Designing a nanobody against a pentapeptide repeat protein

The starting design is a 123-residue nanobody that finds no dependable seat on its target, a pentapeptide repeat-containing protein from Cyanophyceae. Every structure and binding effect described here is computed, and none is measured.

Target sequence: MTAEELLQRYANGERDFTGVDLSDEDFSLAQLSEINLRNAILNQTVFDCANLSGADLSSSYLFQSSFDSTDLSNANLSGSNLAESSFRNALLSNTNFSYTNLSSATFSNASVVSAIFDSALFCDTKMPDGTWRNDGCDFIEEWRRGEFRVS

Starting nanobody: QVQLQESGGGLVQAGGSLRLSCTASGRIFHIELMGWFRQAPGKEREFVATVRWGGGYTDYADSVKGRFTISRDNAKNTVYLQMNSLKPEDTAVYYCAALVMGPNAGDPEFNYWGQGTQVTVSS

A model of the two together, with the target as the first chain:
């Protein structure tokens, strides 16, 4: 699915886009409040300056996605892979990041008032104040010891 | 499936240098780590070096620190190992490895291995 196709369907009142593949699409400046993108494939997708307030992005694939200056107030990103994602200057009031992979994600200058980070993975994660969180990097040491299974 | 292809091994005299490359291909959702392990004859496989795919973090085994440098080119899905001041004790088969995480929280992690490339350091 393309960004153009999704935006047309959203403008026509559709809200349920569960499981869609929108990888590499650009939604900059889009008005997508309360959209349902649960289980979506959104790797390298751009939402810069978009309105995603109240959106459901839970259990989504968001590797290397961008939410710079995005309104994610009251959005649900729980269970999502947000590795290498960007939330610079994002509005994250009451945003749910529970059980997310935040490895190498940045929150520089984001507003995180009442955001939920229960069981989120923090490794090389840049916090809003510019400090780094590394309390979830145990997987690196496990990998050094060769403790992960061969595929 | 993710496949890893190493190159750059060979024979070199002690004090010399080699540069290993490893390119990942196939269906890749998210690489957390790429790195190098080595196995000398009759020994267990040991960690050599790793780099975080999303950041600048690197780590090295104590035995190679200051002599080996790992780097990455994310656009090419490639990791490099620059090996300087090589010693006969560095002789081993060098394996590229990648830790690939599934798209959902709680998905199993998979460690993919290359076929290995022989490095032989003569005294």
């Amino acid at each position: 699915m393309t960004a153009e196709e999704l935006l047309q369907r959203y403008a026509n009142g559709e809200r349920d886009f569960t499981g869609v593949d929108l990888s590499d699409e650009d939604f900059s400046l889009a008005q997508l409040s309360e959209i349902n993108l649960r289980n979506a494939i959104l790797n390298q997708t751009v939402f810069d300056c978009a309105n995603l307030s109240g959106a459901d992005l839970s259990s989504s694939y968001l590797f290397q996605s961008s939410f710079d200056s995005t309104d994610l107030s009251n959005a649900n990103l729980s269970g999502s892979n947000l590795a290498e994602s960007s939330f610079r200057n994002a509005l994250l009031s009451n945003t749910n990041f529970s059980y997310t992979n935040l490895s190498s994600a940045t929150f520089s200058n984001a507003s995180v008032v009442s955001a939920i980070f229960d069981s989120a993975l923090f490794c090389d994660t840049k916090m809003p104040d510019g400090t780094w969180r590394n309390d979830g990097c145990d997987f690196i040491e496990e990998w050094r010891r060769g403790e992960f299974r061969v595929s | 499936q993710v496949q890893l292809q190493e190159s750059g091994g060979g024979l070199v005299q002690a004090g010399g240098s080699l540069r290993l490359s490893c390119t990942a291909s196939g269906r890749i959702f998210h690489i957390e780590l790429m790195g190098w392990f080595r196995q000398a004859p009759g020994k267990e496989r040991e960690f050599v070096a790793t780099v975080r795919w999303g950041g600048g973090y690197t780590d090295y085994a104590d035995s190679v620190k200051g002599r080996f440098t790992i780097s990455r080119d994310n656009a090419k899905n490639t990791v490099y190992l620059q090996m300087n001041s090589l010693k006969p004790e560095d002789t081993a088969v060098y394996y590229c490895a990648a830790l690939v995480m599934g798209p959902n929280a709680g998905d199993p992690e998979f460690n993919y291995w290359g076929q290995g490339t022989q490095v032989t350091v003569s005294s």

Numbering runs sequentially along each chain, without an antibody scheme. Target residues are marked as such; all others belong to the binder, whose binding loops are CDR1, CDR2 and CDR3. Each candidate makes one or more swaps in the incumbent, the best design so far, and is compared with it.

1. Q: Verdict on H30G+F110T+N111V? A: Predicted beneficial, and this candidate becomes the incumbent. A defined binding pose emerges. In CDR3, Val111 rests against target Trp143 and Phe148, and its backbone hydrogen-bonds to target Ser151, which Thr110 also touches. Gly30 in CDR1 only grazes target Asn81. Nonpolar valine plausibly suits the aromatic pair better than asparagine, but no single swap can be credited.

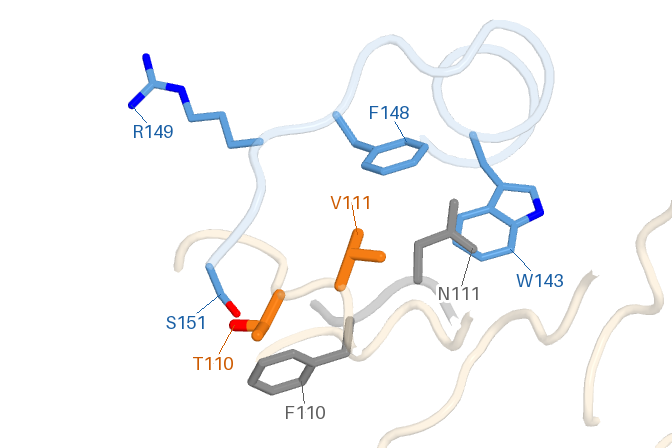
N111V and F110T beside target Trp143, Phe148 and Ser151, with old side chains gray, new ones orange and target residues blue. Here and below, any dashes link polar atoms that lie close in one sampled model; the text goes by what most predictions agree on, which may be fewer bonds.

2. Q: Is G35L+R52K+N104G a gain or a loss for binding? A: A large predicted loss, so the incumbent stays. Beforehand, Arg52 in CDR2 hydrogen-bonds to target Ser103 and Ser104 and forms a salt bridge with target Asp124. Asn104 lies against target Gly79, and Gly35 skims target Trp143. Afterward the binder has no reliable placement, so contacts cannot reveal whether added bulk, altered hydrogen bonding or a floppier CDR3 is responsible.

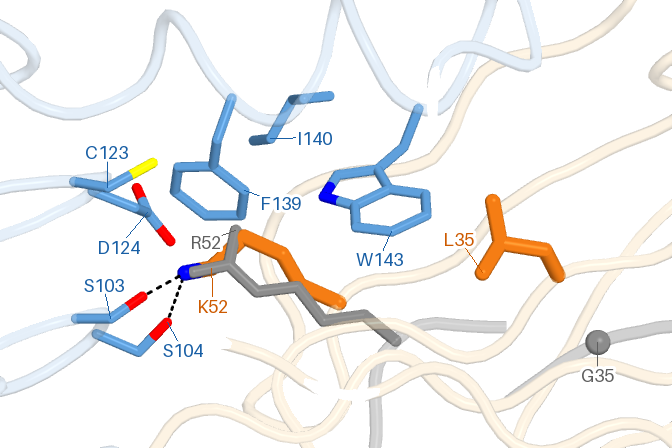
R52K and G35L, with target Ser103, Ser104, Asp124 and Trp143.

3. Q: Could E109P cost the binder some of its grip? A: No, the modelled grip tightens, and the swap is kept. Glu109 in CDR3 sits near target Glu142, pairing two negative charges. Proline removes that charge and leans on target Phe148, while Met101, Pro103 and Ala105 gain contacts with target Phe139, Ser80 and Thr100, respectively. Less repulsion and better packing probably both contribute.

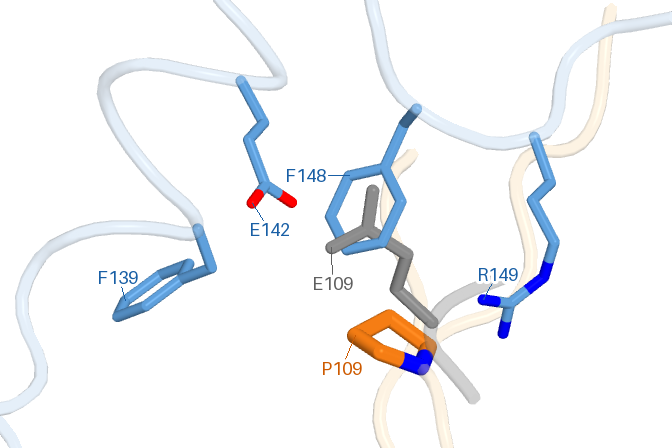
E109P near target Phe139, Glu142 and Phe148.

4. Q: Verdict on E32D+M34L+Y57S? A: Strongly detrimental in the prediction, and the candidate is dropped. Glu32 in CDR1 hydrogen-bonds to target Asn81 and Asn101, whereas the shorter aspartate merely brushes target Ser103. Tyr57 in CDR2 covers target Ile140, but serine finds no lasting partner. Residue 34 hardly meets target Trp143 in either form. Lost reach at 32 and 57 is a reasonable explanation, though neither is isolated.

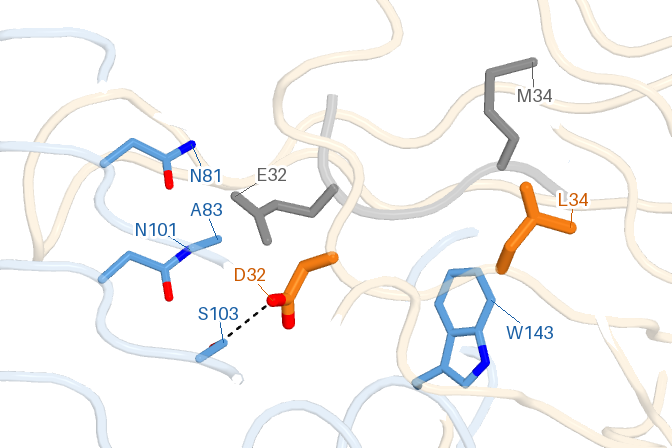
E32D and M34L, with target Asn81, Asn101, Ser103 and Trp143.

5. Q: Would you call P103T+A105V+G106L a gain or a loss? A: A predicted gain, and all three CDR3 swaps carry forward. Like the proline, Thr103 lies against target Ser59 and Tyr61, but it hydrogen-bonds to the backbone of target Gly79 instead of target Asn81, which now bonds to the backbones of Met101 and Gly102. Val105 keeps alanine's backbone bond to target Tyr99 and additionally reaches target Leu121. Leu106 settles against target Tyr99, which glycine scarcely meets. Together they seem to cover these target loops more fully.

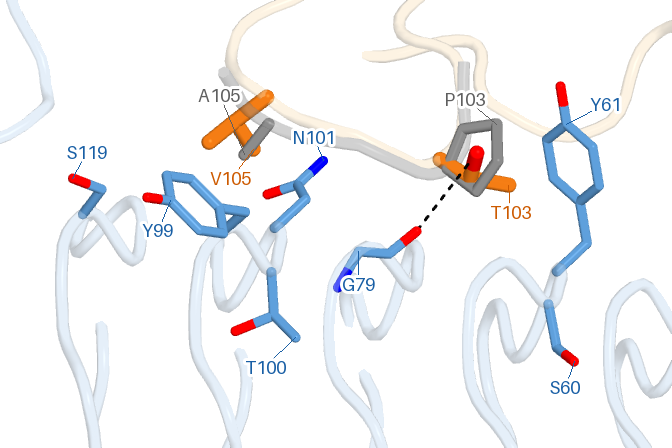
P103T and A105V among target Tyr61, Gly79, Tyr99 and Asn101.

6. Q: Could Y112L loosen the binder's hold? A: No, the computed hold stays about the same, and the incumbent remains. Neither tyrosine nor leucine at this end of CDR3 keeps a steady contact with the target, which probably explains why removing the ring matters so little.

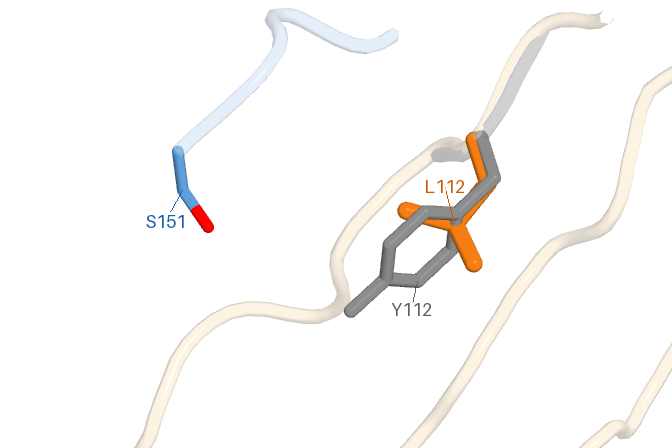
Y112L, shown with target Ser151.

7. Q: Verdict on E32W+L33M+V105T? A: Predicted to be very detrimental, so none is kept. Trp32 gains packing on target Ser103, Ser104 and Phe139 but forfeits glutamate's hydrogen bonds to target Asn101 and Ser103. Leu33 spans Phe139, Ile140 and Trp143 on the target's helix, while methionine retains only the tryptophan. Thr105 trades some of valine's packing for a bond to the backbone of target Ser119. The new contacts apparently fail to repay those lost.

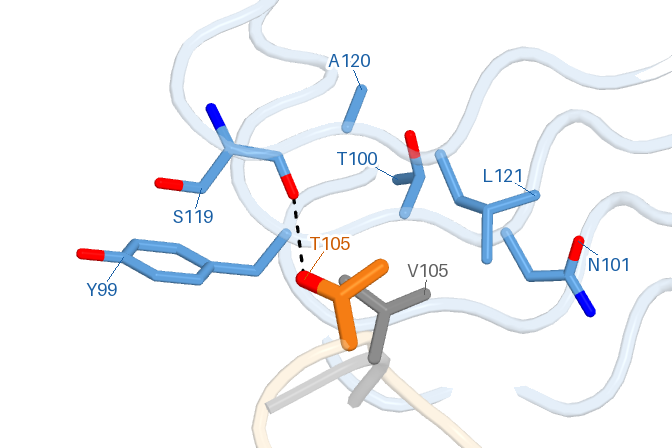
V105T beside target Tyr99, Ser119 and Leu121.

8. Q: Is R52L+T103P+P109F a gain or a loss, in your view? A: A loss, as modelled, and the incumbent stands. Leu52 exchanges arginine's hydrogen bonds for packing against target Asp124 and Phe139. Phe109 keeps target Phe148 and adds target Phe139. Pro103 regains its backbone bond to target Asn81 but leaves target Ser59 and Ser60, and both residue 103 and Asn104 lose their bonds to target Gly79. That weakened anchoring may matter, though this candidate alone cannot apportion blame.

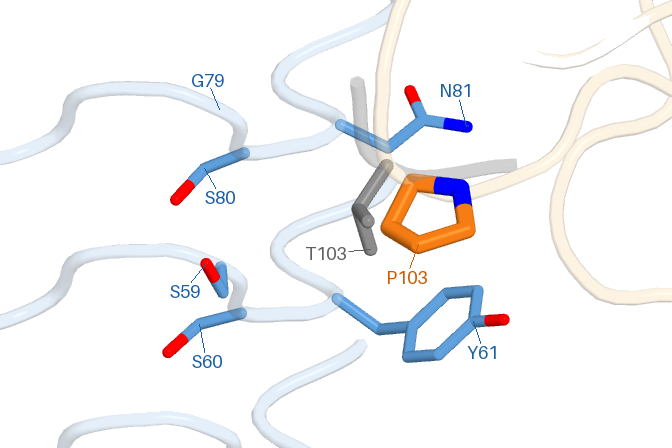
T103P with target Ser59, Ser60, Tyr61, Gly79 and Asn81.

9. Q: Could G30P+G102F+V105W cost the binder some grip? A: Yes, the predicted grip loosens sharply, and the swaps are discarded. The backbone of Gly102 bonds to target Asn81, whereas Phe102 holds nothing consistently. Trp105 touches only target Tyr99, losing valine's backbone bond and broader packing. Residue 30 stays at the fringe of target Asn81. Two bulky rings may be more than this close-fitting stretch of CDR3 can accommodate.

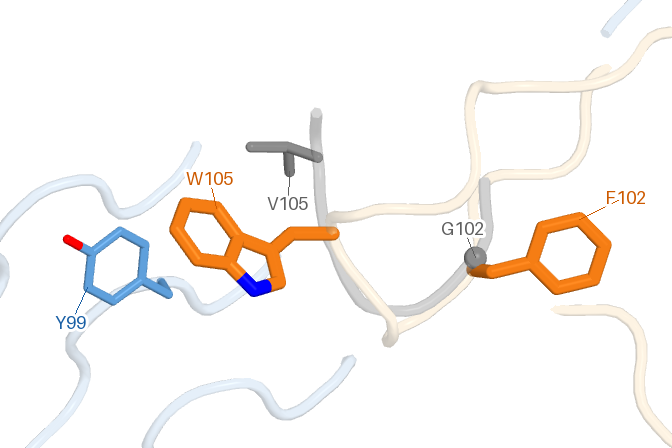
V105W and G102F with target Tyr99, the old binder laid onto the new pose.

10. Q: Verdict on R52L alone? A: Computed to be beneficial, making a new incumbent. Arginine's hydrogen bonds to target Ser103 and Ser104 give way to leucine's packing against target Asp124 and Phe139. A compact nonpolar side chain beside that aromatic ring seems worth more than the polar bonds. This suggests that the loss in candidate 8 comes from T103P, P109F or the combination.

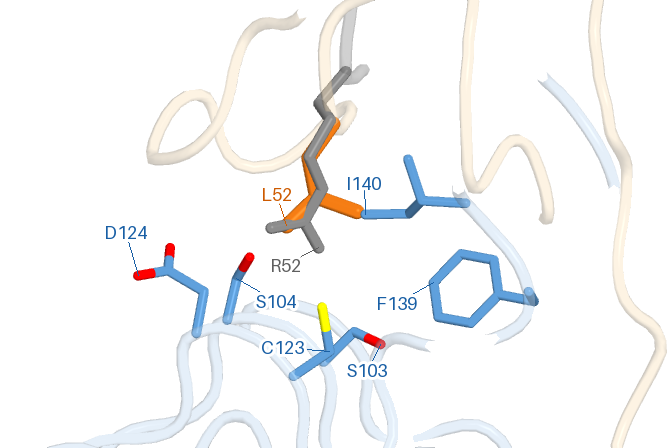
R52L among target Ser103, Ser104, Asp124 and Phe139.

11. Q: Does F29I+G35F+L99I come out as a gain or a loss? A: An expected loss, so the incumbent holds. In CDR1, Ile29 keeps phenylalanine's contacts with target Asn43 and Phe63 but drops target Gln44. Ile99, like leucine, meets target Trp143 and Phe148, and Phe35 now presses on both. Meanwhile Leu33, Phe37 and Thr50 lose packing or hydrogen bonding to that tryptophan. The added ring may displace its neighbours, although its effect is not isolated.

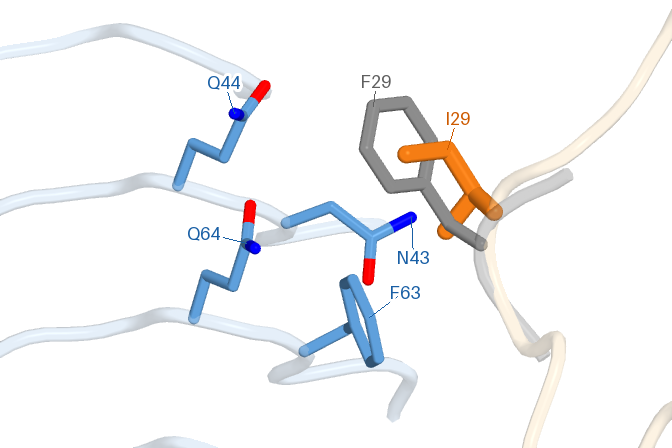
F29I beside target Asn43, Gln44 and Phe63.

12. Q: Could P109I weaken the grip? A: Yes, the modelled grip loosens, and proline stays. Pro109 rests on target Phe148, while isoleucine only skirts target Arg149 and Ser151. Both are uncharged, so avoiding repulsion seems to be only part of this position's job; proline's ring may also hold the loop against the phenylalanine.

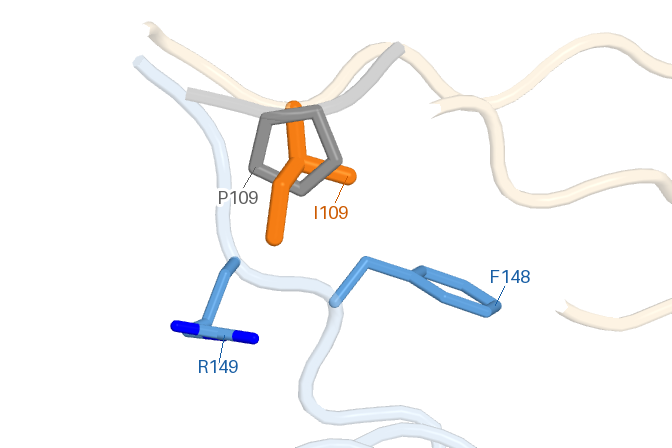
P109I with target Phe148 and Arg149.

13. Q: Verdict on M101N? A: Severely detrimental by prediction, and methionine is retained. Met101 in CDR3 bridges target Leu121 and Phe139. The shorter, polar asparagine lies against target Tyr61 instead, and the pose shifts, with Phe29 leaving target Asn43, Gln44 and Phe63. Methionine's long nonpolar side chain probably helps seat the whole binder.

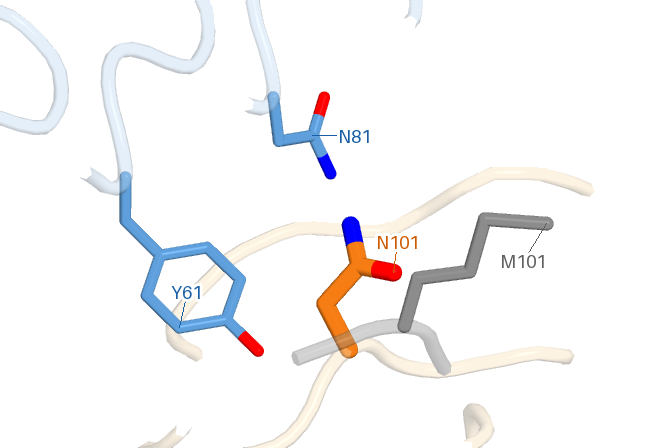
M101N with target Tyr61 and Asn81, the old binder laid onto the new pose.

14. Q: Would you judge L33I+L99W+T103N a gain or a loss? A: A heavy computed loss, leaving the incumbent in place. Ile33 keeps leucine's partners, and Trp99 adds target Phe139 and Glu142. However, Met101 loses target Leu121 and Phe139, and Asn103 retains only target Tyr61, without threonine's bond to target Gly79. Tryptophan may crowd out methionine, but any of the swaps could contribute.

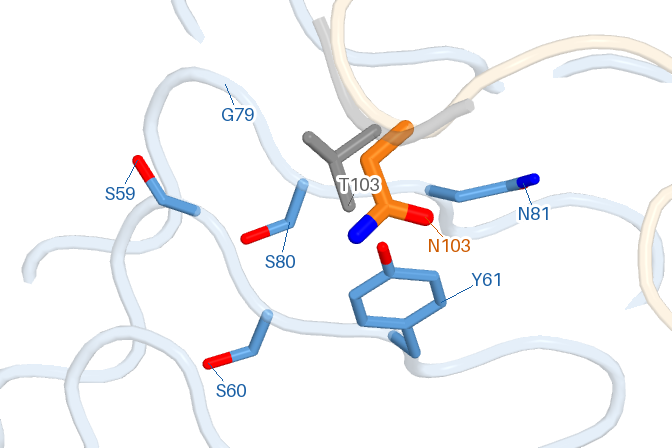
T103N with target Ser59, Ser60, Tyr61 and Gly79.

15. Q: Could R27G cost the binder any hold on the target? A: No, the predicted hold is essentially unchanged, and the swap is not adopted. Arg27 in CDR1 only brushes target Tyr61, and glycine has no persistent contact, so there seems little to lose.

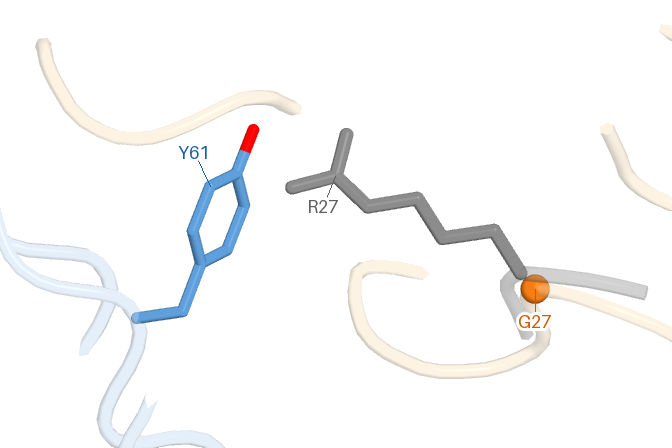
R27G, shown with target Tyr61.

16. Q: Verdict on L99P? A: Highly detrimental as modelled, so leucine remains. Both residues contact target Trp143 and Phe148, so local contacts do not explain the result. Elsewhere, Phe29 loses target Gln44 and Phe63, and Leu52 loses target Phe139. Proline restricts the backbone and lacks an amide hydrogen, so it may distort the base of CDR3.

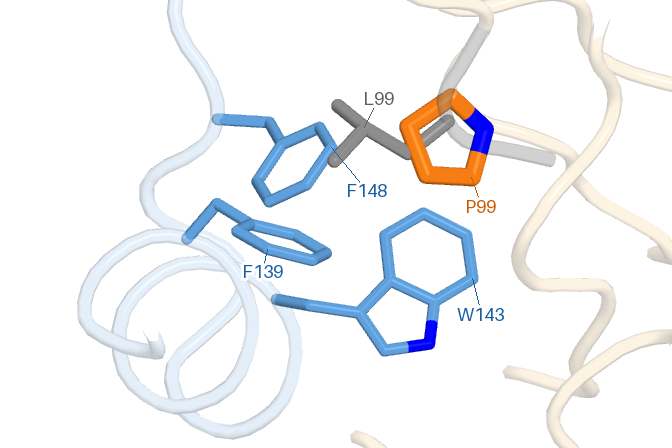
L99P beside target Phe139, Trp143 and Phe148.

The overall best is candidate 10, which carries H30G+R52L+P103T+A105V+G106L+E109P+F110T+N111V. Its predicted binding is far better than the starting design's, and its interface is modelled with confidence.

Final nanobody: QVQLQESGGGLVQAGGSLRLSCTASGRIFGIELMGWFRQAPGKEREFVATVLWGGGYTDYADSVKGRFTISRDNAKNTVYLQMNSLKPEDTAVYYCAALVMGTNVLDPPTVYWGQGTQVTVSS

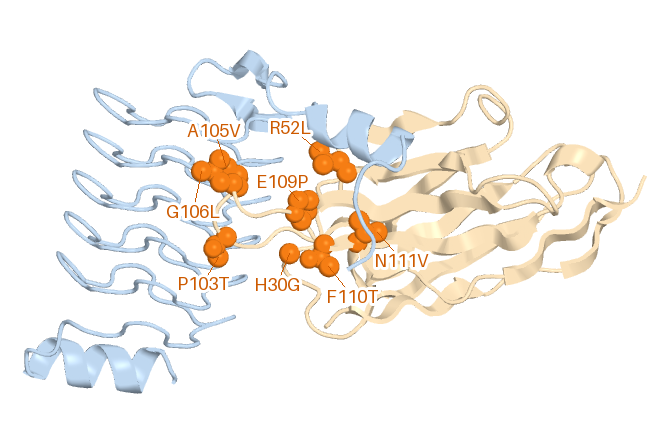
The final complex, with the target pale blue, the binder pale orange and side chains that differ from the start as orange spheres.

What does this target want from a binder? The predictions favor nonpolar cover for the target's helical Phe139, Ile140 and Trp143 and its nearby Phe148. Leu33, Leu52, Leu99, Met101, Pro109 and Val111 supply it, helped by aromatic Phe37 and Tyr57. Single swaps give the clearest preferences: leucine over arginine at 52, leucine over proline at 99, methionine over asparagine at 101, and proline over glutamate or isoleucine at 109.

Along the target's loops, the favored design combines close fit with hydrogen bonds, though here the evidence comes from grouped swaps. Glu32 reaches target Asn101 and Ser103, while Gly102, Thr103, Asn104 and Val105 bond to target Asn81, Gly79 and Tyr99, largely through backbone atoms. Leu106 covers target Tyr99, and Phe29 meets target Phe63. At the helix, Thr50 and Asp59 add polar links to target Trp143 and Arg144.

The predictions argue against negative charge near target Glu142 and, less certainly, against large side chains at 35, 102 and 105 or shortened ones at 32 and 57. They favor added packing only when the existing anchors largely survive.